Researcher: The target is an Actinomycetaceae protein containing the N-terminal domain of the ATP synthase F1 delta/epsilon subunit. Our binder is an antibody Fv, with heavy (HC) and light (LC) chains each numbered sequentially.

Target sequence: MSKRLSIEVVNRTSTLWEGEADYVSIPALDGRLGVLPGRQPVLAVLNTGNVEVRGADPGGEVNISVSGGFASVDDDFVTVVVDEGTVI

Starting Fv: VH: QVHLVQSGSELKKPGASVKVSCKASGYTFTVELIKWVRQAPGQGLEWMGWIDRDDGEKAYAQGFTGRFVFSLDTSVDTAFLEISSLKTEDTGIYYCATNPTGDDYFPLFSLFILAVWGRGTLVTVSS VL: QSVLTQPPSASGTPGQSVNISCSGSSSNKNRGFVYWYQQLPGTAPKLLIYRNDRRVSGVPDRFSGSKSDTSASLAISGLRSEDEADYYCATTDLSQNILLFGGGTKLTVL

Here is the predicted structure of the unmutated complex.
Amino acid sequence: MSKRLSIEVVNRTSTLWEGEADYVSIPALDGRLGVLPGRQPVLAVLNTGNVEVRGADPGGEVNISVSGGFASVDDDFVTVVVDEGTVI
Amino acid sequence: QVHLVQSGSELKKPGASVKVSCKASGYTFTVELIKWVRQAPGQGLEWMGWIDRDDGEKAYAQGFTGRFVFSLDTSVDTAFLEISSLKTEDTGIYYCATNPTGDDYFPLFSLFILAVWGRGTLVTVSS
Amino acid sequence: QSVLTQPPSASGTPGQSVNISCSGSSSNKNRGFVYWYQQLPGTAPKLLIYRNDRRVSGVPDRFSGSKSDTSASLAISGLRSEDEADYYCATTDLSQNILLFGGGTKLTVL
């Protein structure tokens, strides 16, 4: 059975999306950051763009438009904290 | 550690008002959002909404946008829930809850984690 | 609105295992993580499980959570009399940005 990511995409007062997934692509300043289960810890500053979630529960494929913020990946937990964001 | 201390039980008649308090103590600088949850007698729990202690921003769940008002007195680290024009169906236990920041246990900005709860305030509305 | 459905009651004898189910009536698209709360008689709820299956520090490992496409379950193995309580599932309603609670399950340990 494949391991899954645990993801939340939040701002200070709301959860834009949260769930389990197979993969997430994050628009980091240095280029897109692809995350699979087992990735080493990373902290990345966000560029403006889409967070792309694949194999998502809920939603299957989920895209969140974001601007500003950061992403933290540790032990298959992915937290994306944004200044502004909208689920497409 | 954080504690939420709620005011005592209230017995009211329909049409009256009630104001329930929720005082934060301990490491109160870690407390940003105070959430309110209702539990009617013999019923489940119901999310009412929240108030942000930093700037007074607040949100109400659908069904709580009229007679229910969240407020703050930051000078005494206390949040309030006021219910006006009380109805008998408002009878229940009203809890405040929070997720303190800096807890090694939970991630930052966890809006829906209710880690610390007050004991609840029973409001009884009876003719 | 969406409703989370739990059985109104469950029971077991000491040492047995029980499962408490939690099912939603709305689209998977609008539901986030599942949480489980224990409410002992006369007390406020206490968080047991967050993010579907993560146990709160200090909660015995005989409590475990799981989630599938349409439902979630709280499993309690090695039942003890102190487990007698009401159990509530909760999930995020992402469309309204609120927490939805199930109706609760009264667990009796016989």

Where is the site?

Modeller: It covers target strands, including Ser6 to Glu8, Ser14 to Glu20 and Phe77, plus the loop holding Arg12 and Thr13. Initially, acidic HC residues surround Arg12, while the LC lies along the strands. All structures and binding effects here are computed, and none has been tested experimentally.

Researcher: What does the first round, LC G32L, do?

Modeller: The modelled interface deteriorates sharply. LC Gly32, in CDR-L1, grazes target Glu18. With leucine no reliable pose emerges, so the cause is unclear.

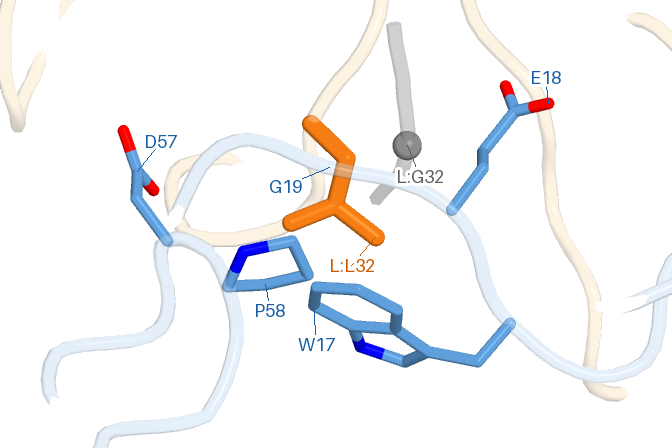
LC G32L overlaid on the earlier pose near target Glu18 and Pro58, with the old side chain gray, the new orange and target residues blue. Each close-up shows one of several predicted models, with close polar atoms joined by dashes; the text counts only contacts that most of the models share.

Researcher: And LC G32Y?

Modeller: It performs about level in silico, so the start remains the working design. Tyrosine packs against target Glu18, while LC Lys67 loses its salt bridge to target Asp57, perhaps offsetting the gain. Bulk alone cannot explain the leucine result.

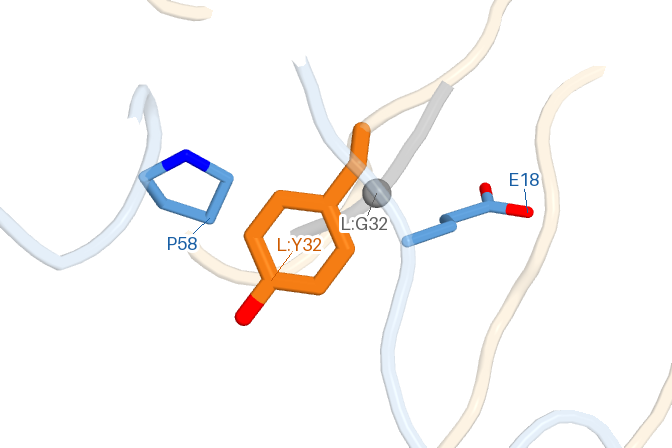
LC G32Y with target Glu18 and Pro58.

Researcher: What about its neighbour, LC F33L?

Modeller: That underperforms badly in silico. LC Phe33 lies across target Ser6, Ile7, Glu18 and Gly19, and its backbone hydrogen-bonds to Glu18. Leucine yields no dependable pose, suggesting that this surface suits a broad, flat ring.

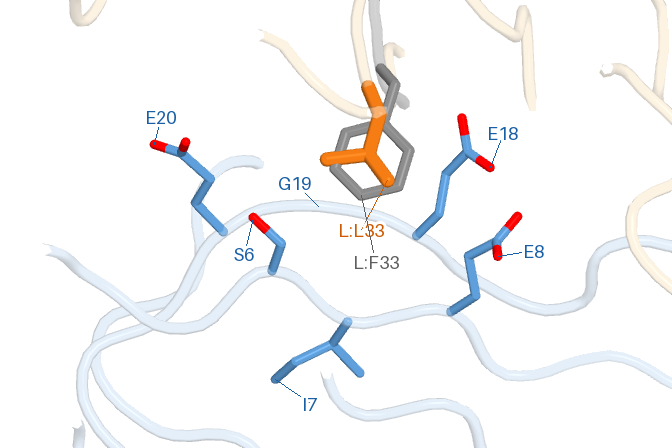
LC F33L with target Ser6, Ile7, Glu18 and Gly19.

Researcher: How does HC E32L/F112G fare with LC D53T?

Modeller: The modelled interface deteriorates severely. Beforehand, HC Glu32 pairs with target Arg12, HC Phe112 brushes Thr15, and LC Asp53 sits near the similarly charged Glu20. Losing the salt bridge might outweigh any relief from repulsion, but the pose is uncertain and no mutation can be singled out.

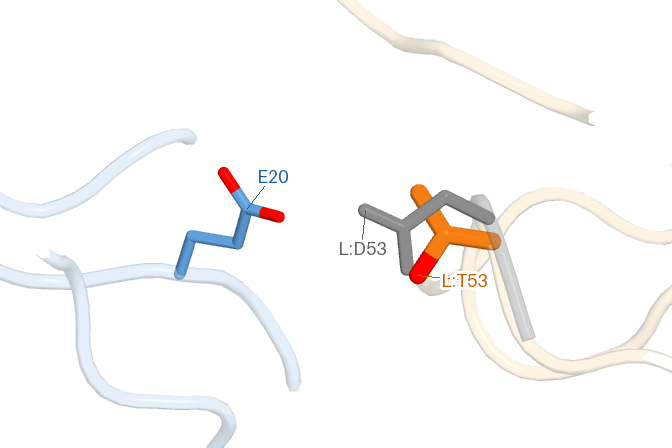
LC D53T overlaid on the earlier pose, with target Glu20.

Researcher: And HC L111T with LC R31I/L94Y?

Modeller: This underperforms heavily in silico. HC Leu111 skims target Thr13 to Thr15, LC Arg31 skims Glu18 and Pro58, and LC Leu94 rests on Trp17. The variant cannot be placed reliably, leaving the cause unresolved.

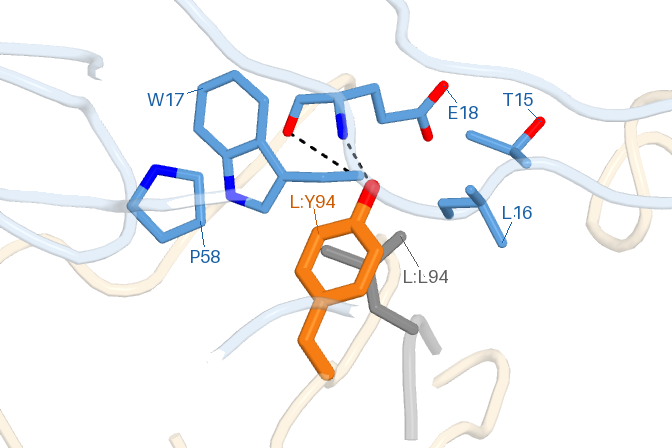
LC L94Y with target Thr15 to Glu18 and Pro58.

Researcher: What does LC R31Y give?

Modeller: It outperforms the start in silico and becomes the working design. The tyrosine gives up arginine's faint contact with target Glu18 and only grazes Pro58, so the contacts don't explain the gain.

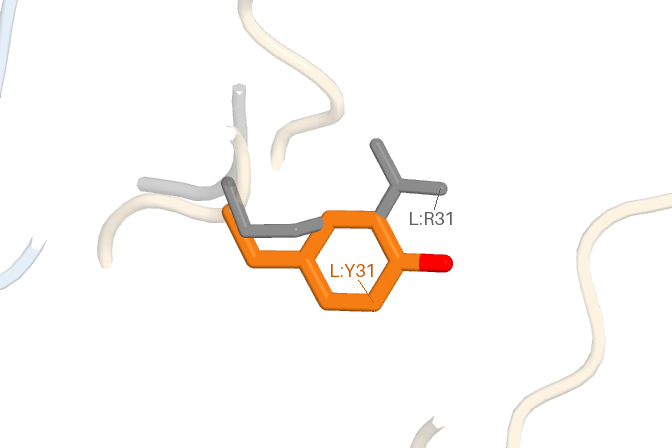
LC R31Y, with no target residue near enough to draw.

Researcher: And HC F112R, in CDR-H3?

Modeller: The modelled interface improves, and the mutation is kept. Phenylalanine now packs on target Thr15, whereas arginine only brushes it. Elsewhere, HC Leu33 gains packing on target Thr13 and HC Leu111 on Val10, though LC Arg51 loses a hydrogen bond to Ser6. The benefit may come from neighbours settling in, or from positive charge suiting an acidic target.

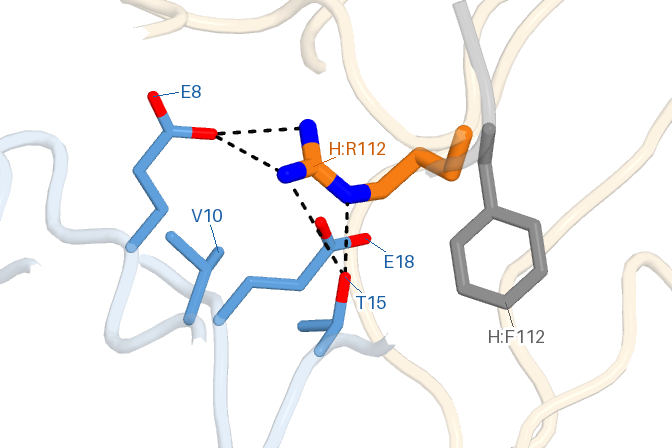
HC F112R with target Glu8, Val10, Thr15 and Glu18.

Researcher: What comes of HC D54E/S110T with LC L94F?

Modeller: Together they outperform the working design in silico, and all carry forward. In CDR-L3, LC Leu94 packs on target Trp17 and Pro58, while phenylalanine spreads over Thr15, Trp17 and Glu18. LC Tyr35 also gains a hydrogen bond to Glu18, although LC Asn97 loses one to Thr15. HC position 54 goes from a salt bridge with target Arg12 to a faint touch, and HC position 110 skims Glu8 either way. The ring's coverage is a plausible cause, but it isn't isolated.

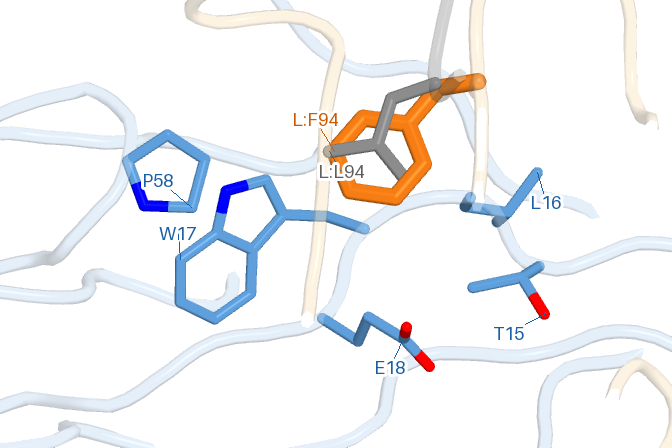
LC L94F with target Thr15 to Glu18 and Pro58.

Researcher: How about HC E57S?

Modeller: The modelled interface holds steady, and glutamate stays. Serine gives up the salt bridge to target Arg12, while LC Phe94 picks up Leu16. Other CDR-H2 acids may make that bridge dispensable.

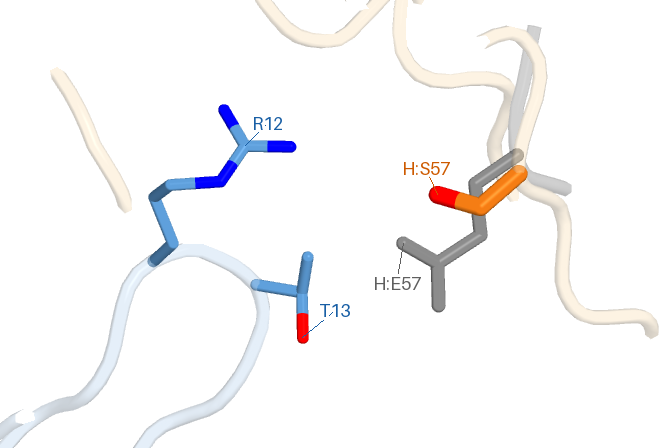
HC E57S with target Arg12 and Thr13.

Researcher: And HC L108I?

Modeller: There is little difference in silico, so leucine remains. It packs on target Phe70, whereas isoleucine makes no lasting contact, suggesting that this packing contributes little.

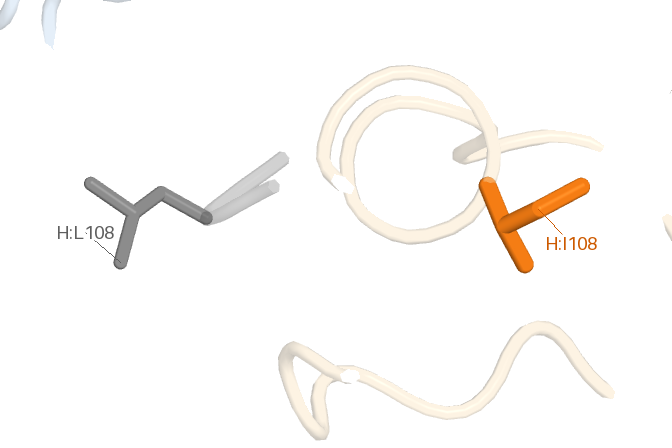
HC L108I with the old binder overlaid on the new pose and no target residue near enough to draw.

Researcher: What about HC F109Y?

Modeller: It matches the working design in silico and isn't adopted. Here phenylalanine only skims target Glu8 and Thr79, while tyrosine packs on Phe70, Thr79 and Val81 and adds a backbone hydrogen bond to Thr79. The extra contacts bring no evident predicted benefit.

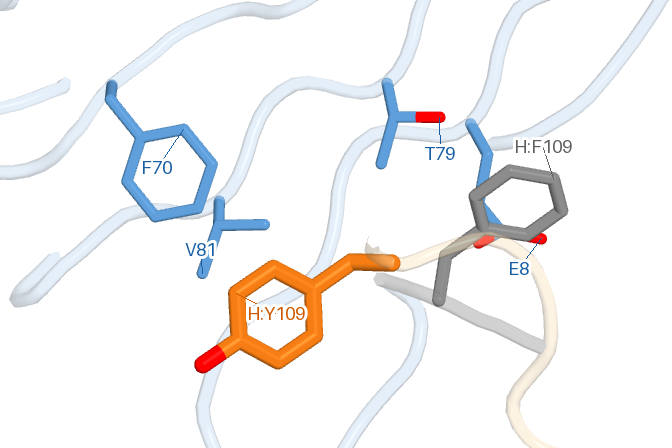
HC F109Y with target Glu8, Phe70, Thr79 and Val81.

Researcher: And HC R53P with LC T92V?

Modeller: The modelled interface improves, and both join the working design. LC Val92 keeps threonine's packing on target Thr15 but cannot hydrogen-bond to Glu18. HC position 53 makes no lasting contact before or after, yet the backbones of HC Thr30 and Val31 now hydrogen-bond to target Arg12. HC Asp52 packs against that arginine too, while HC Asp55 loses its bridge. Proline may reshape CDR-H2 around Arg12, though neither mutation is assessed alone.

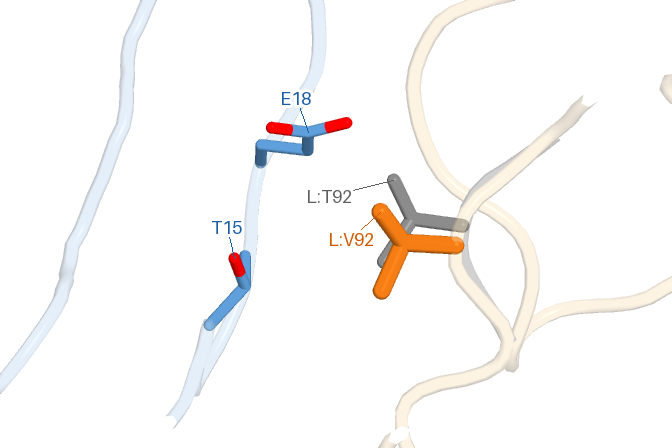
LC T92V with target Thr15 and Glu18.

Researcher: What happens with LC Y31M/G32L?

Modeller: In silico, the pair underperforms by a wide margin. LC Tyr31 and Gly32 lightly touch target Pro58 and Glu18 respectively, and the variant has no trustworthy pose. G32L is suspect given its earlier result, but methionine may contribute.

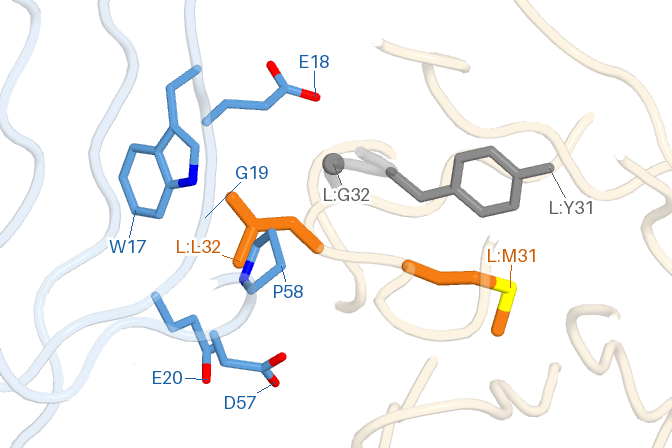
LC Y31M/G32L overlaid on the earlier pose, with target Trp17 to Glu20, Asp57 and Pro58.

Researcher: And LC F33S?

Modeller: The modelled interface deteriorates greatly. Serine keeps the backbone hydrogen bond to target Glu18 and adds another, but loses the packing on Ser6, Ile7 and Gly19. New contacts from LC Tyr35, Tyr50 and Arg51 don't compensate. As with leucine, the missing ring seems to matter.

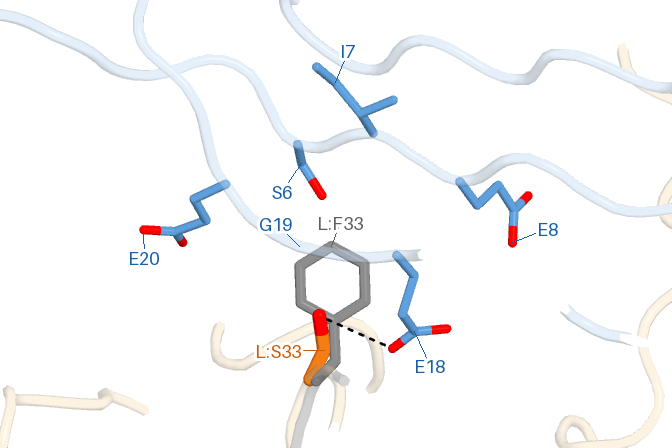
LC F33S with target Ser6, Ile7, Glu18 and Gly19.

Researcher: How does HC T30K do with LC G32A?

Modeller: It underperforms substantially in silico. HC Lys30 retains the backbone bond to target Arg12, and LC Ala32 presses on Glu18. LC Asp53 moves clear of target Glu20, but LC Phe33 loses Ile7. Alanine may displace the ring, or lysine's charge may be unwelcome beside Arg12.

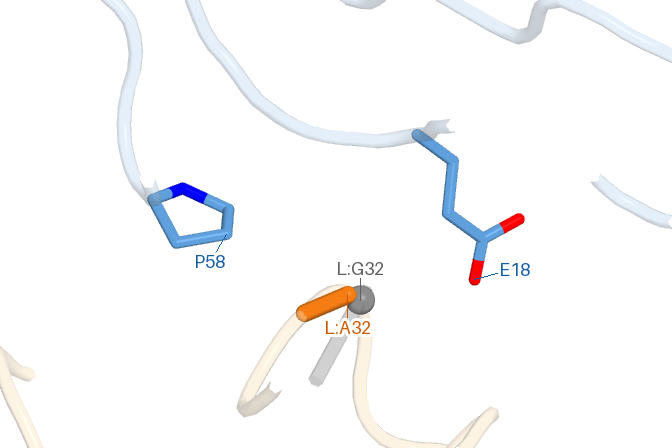
LC G32A with target Glu18 and Pro58.

Researcher: And the reversion HC T110S?

Modeller: The modelled interface is essentially unchanged, so threonine stays. It now has no steady contact, whereas serine brushes target Glu8, and LC Asn97 regains its hydrogen bond to Thr15. S110T therefore probably contributed little earlier.

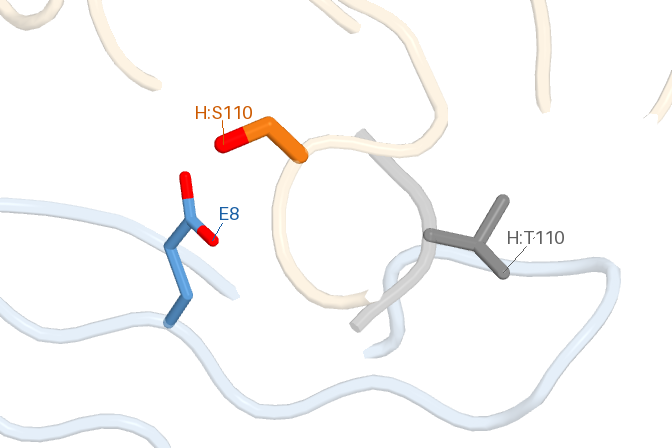
HC T110S with the old binder overlaid on the new pose, beside target Glu8.

Researcher: Which design is best overall?

Modeller: The one carrying HC R53P/D54E/S110T/F112R and LC R31Y/T92V/L94F. It far outperforms the start in silico, with a confidently predicted interface.

Final Fv: VH: QVHLVQSGSELKKPGASVKVSCKASGYTFTVELIKWVRQAPGQGLEWMGWIDPEDGEKAYAQGFTGRFVFSLDTSVDTAFLEISSLKTEDTGIYYCATNPTGDDYFPLFTLRILAVWGRGTLVTVSS VL: QSVLTQPPSASGTPGQSVNISCSGSSSNKNYGFVYWYQQLPGTAPKLLIYRNDRRVSGVPDRFSGSKSDTSASLAISGLRSEDEADYYCATVDFSQNILLFGGGTKLTVL

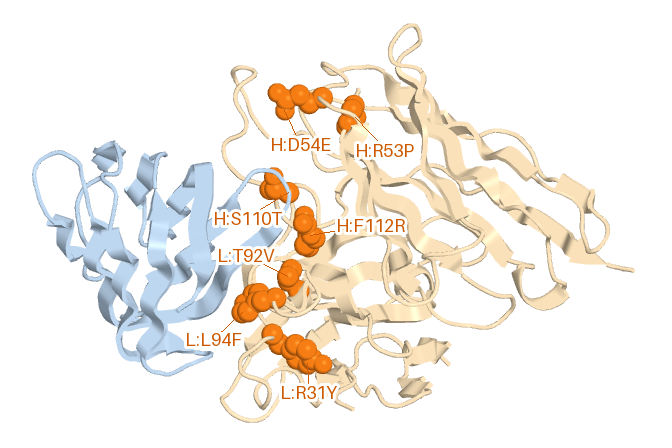
The final complex, with the target pale blue, the binder pale orange and side chains that differ from the start as orange spheres.

Researcher: So what does this target want from a binder?

Modeller: The predictions favor aromatic rings across its strands, most clearly LC Phe33 over target Ser6, Ile7, Glu18 and Gly19. LC Phe94 covers Thr15 to Glu18, and HC position 109 takes either phenylalanine or tyrosine near Thr79 and Val81.

Around target Arg12 they favor acids and backbone hydrogen bonds: in the final model HC Asp52 and Glu54 form salt bridges, supported by the HC Thr30 and Val31 backbones. HC Leu33 and Trp50 pack on target Thr13, HC Arg112 hydrogen-bonds to its backbone, and LC Arg51 pairs with Glu8. Tyrosine is preferred to arginine at LC position 31, despite little contact.

They argue against replacing LC Phe33 with smaller side chains, or LC Gly32 with leucine and possibly alanine. Extra contacts alone don't guarantee stronger predicted binding.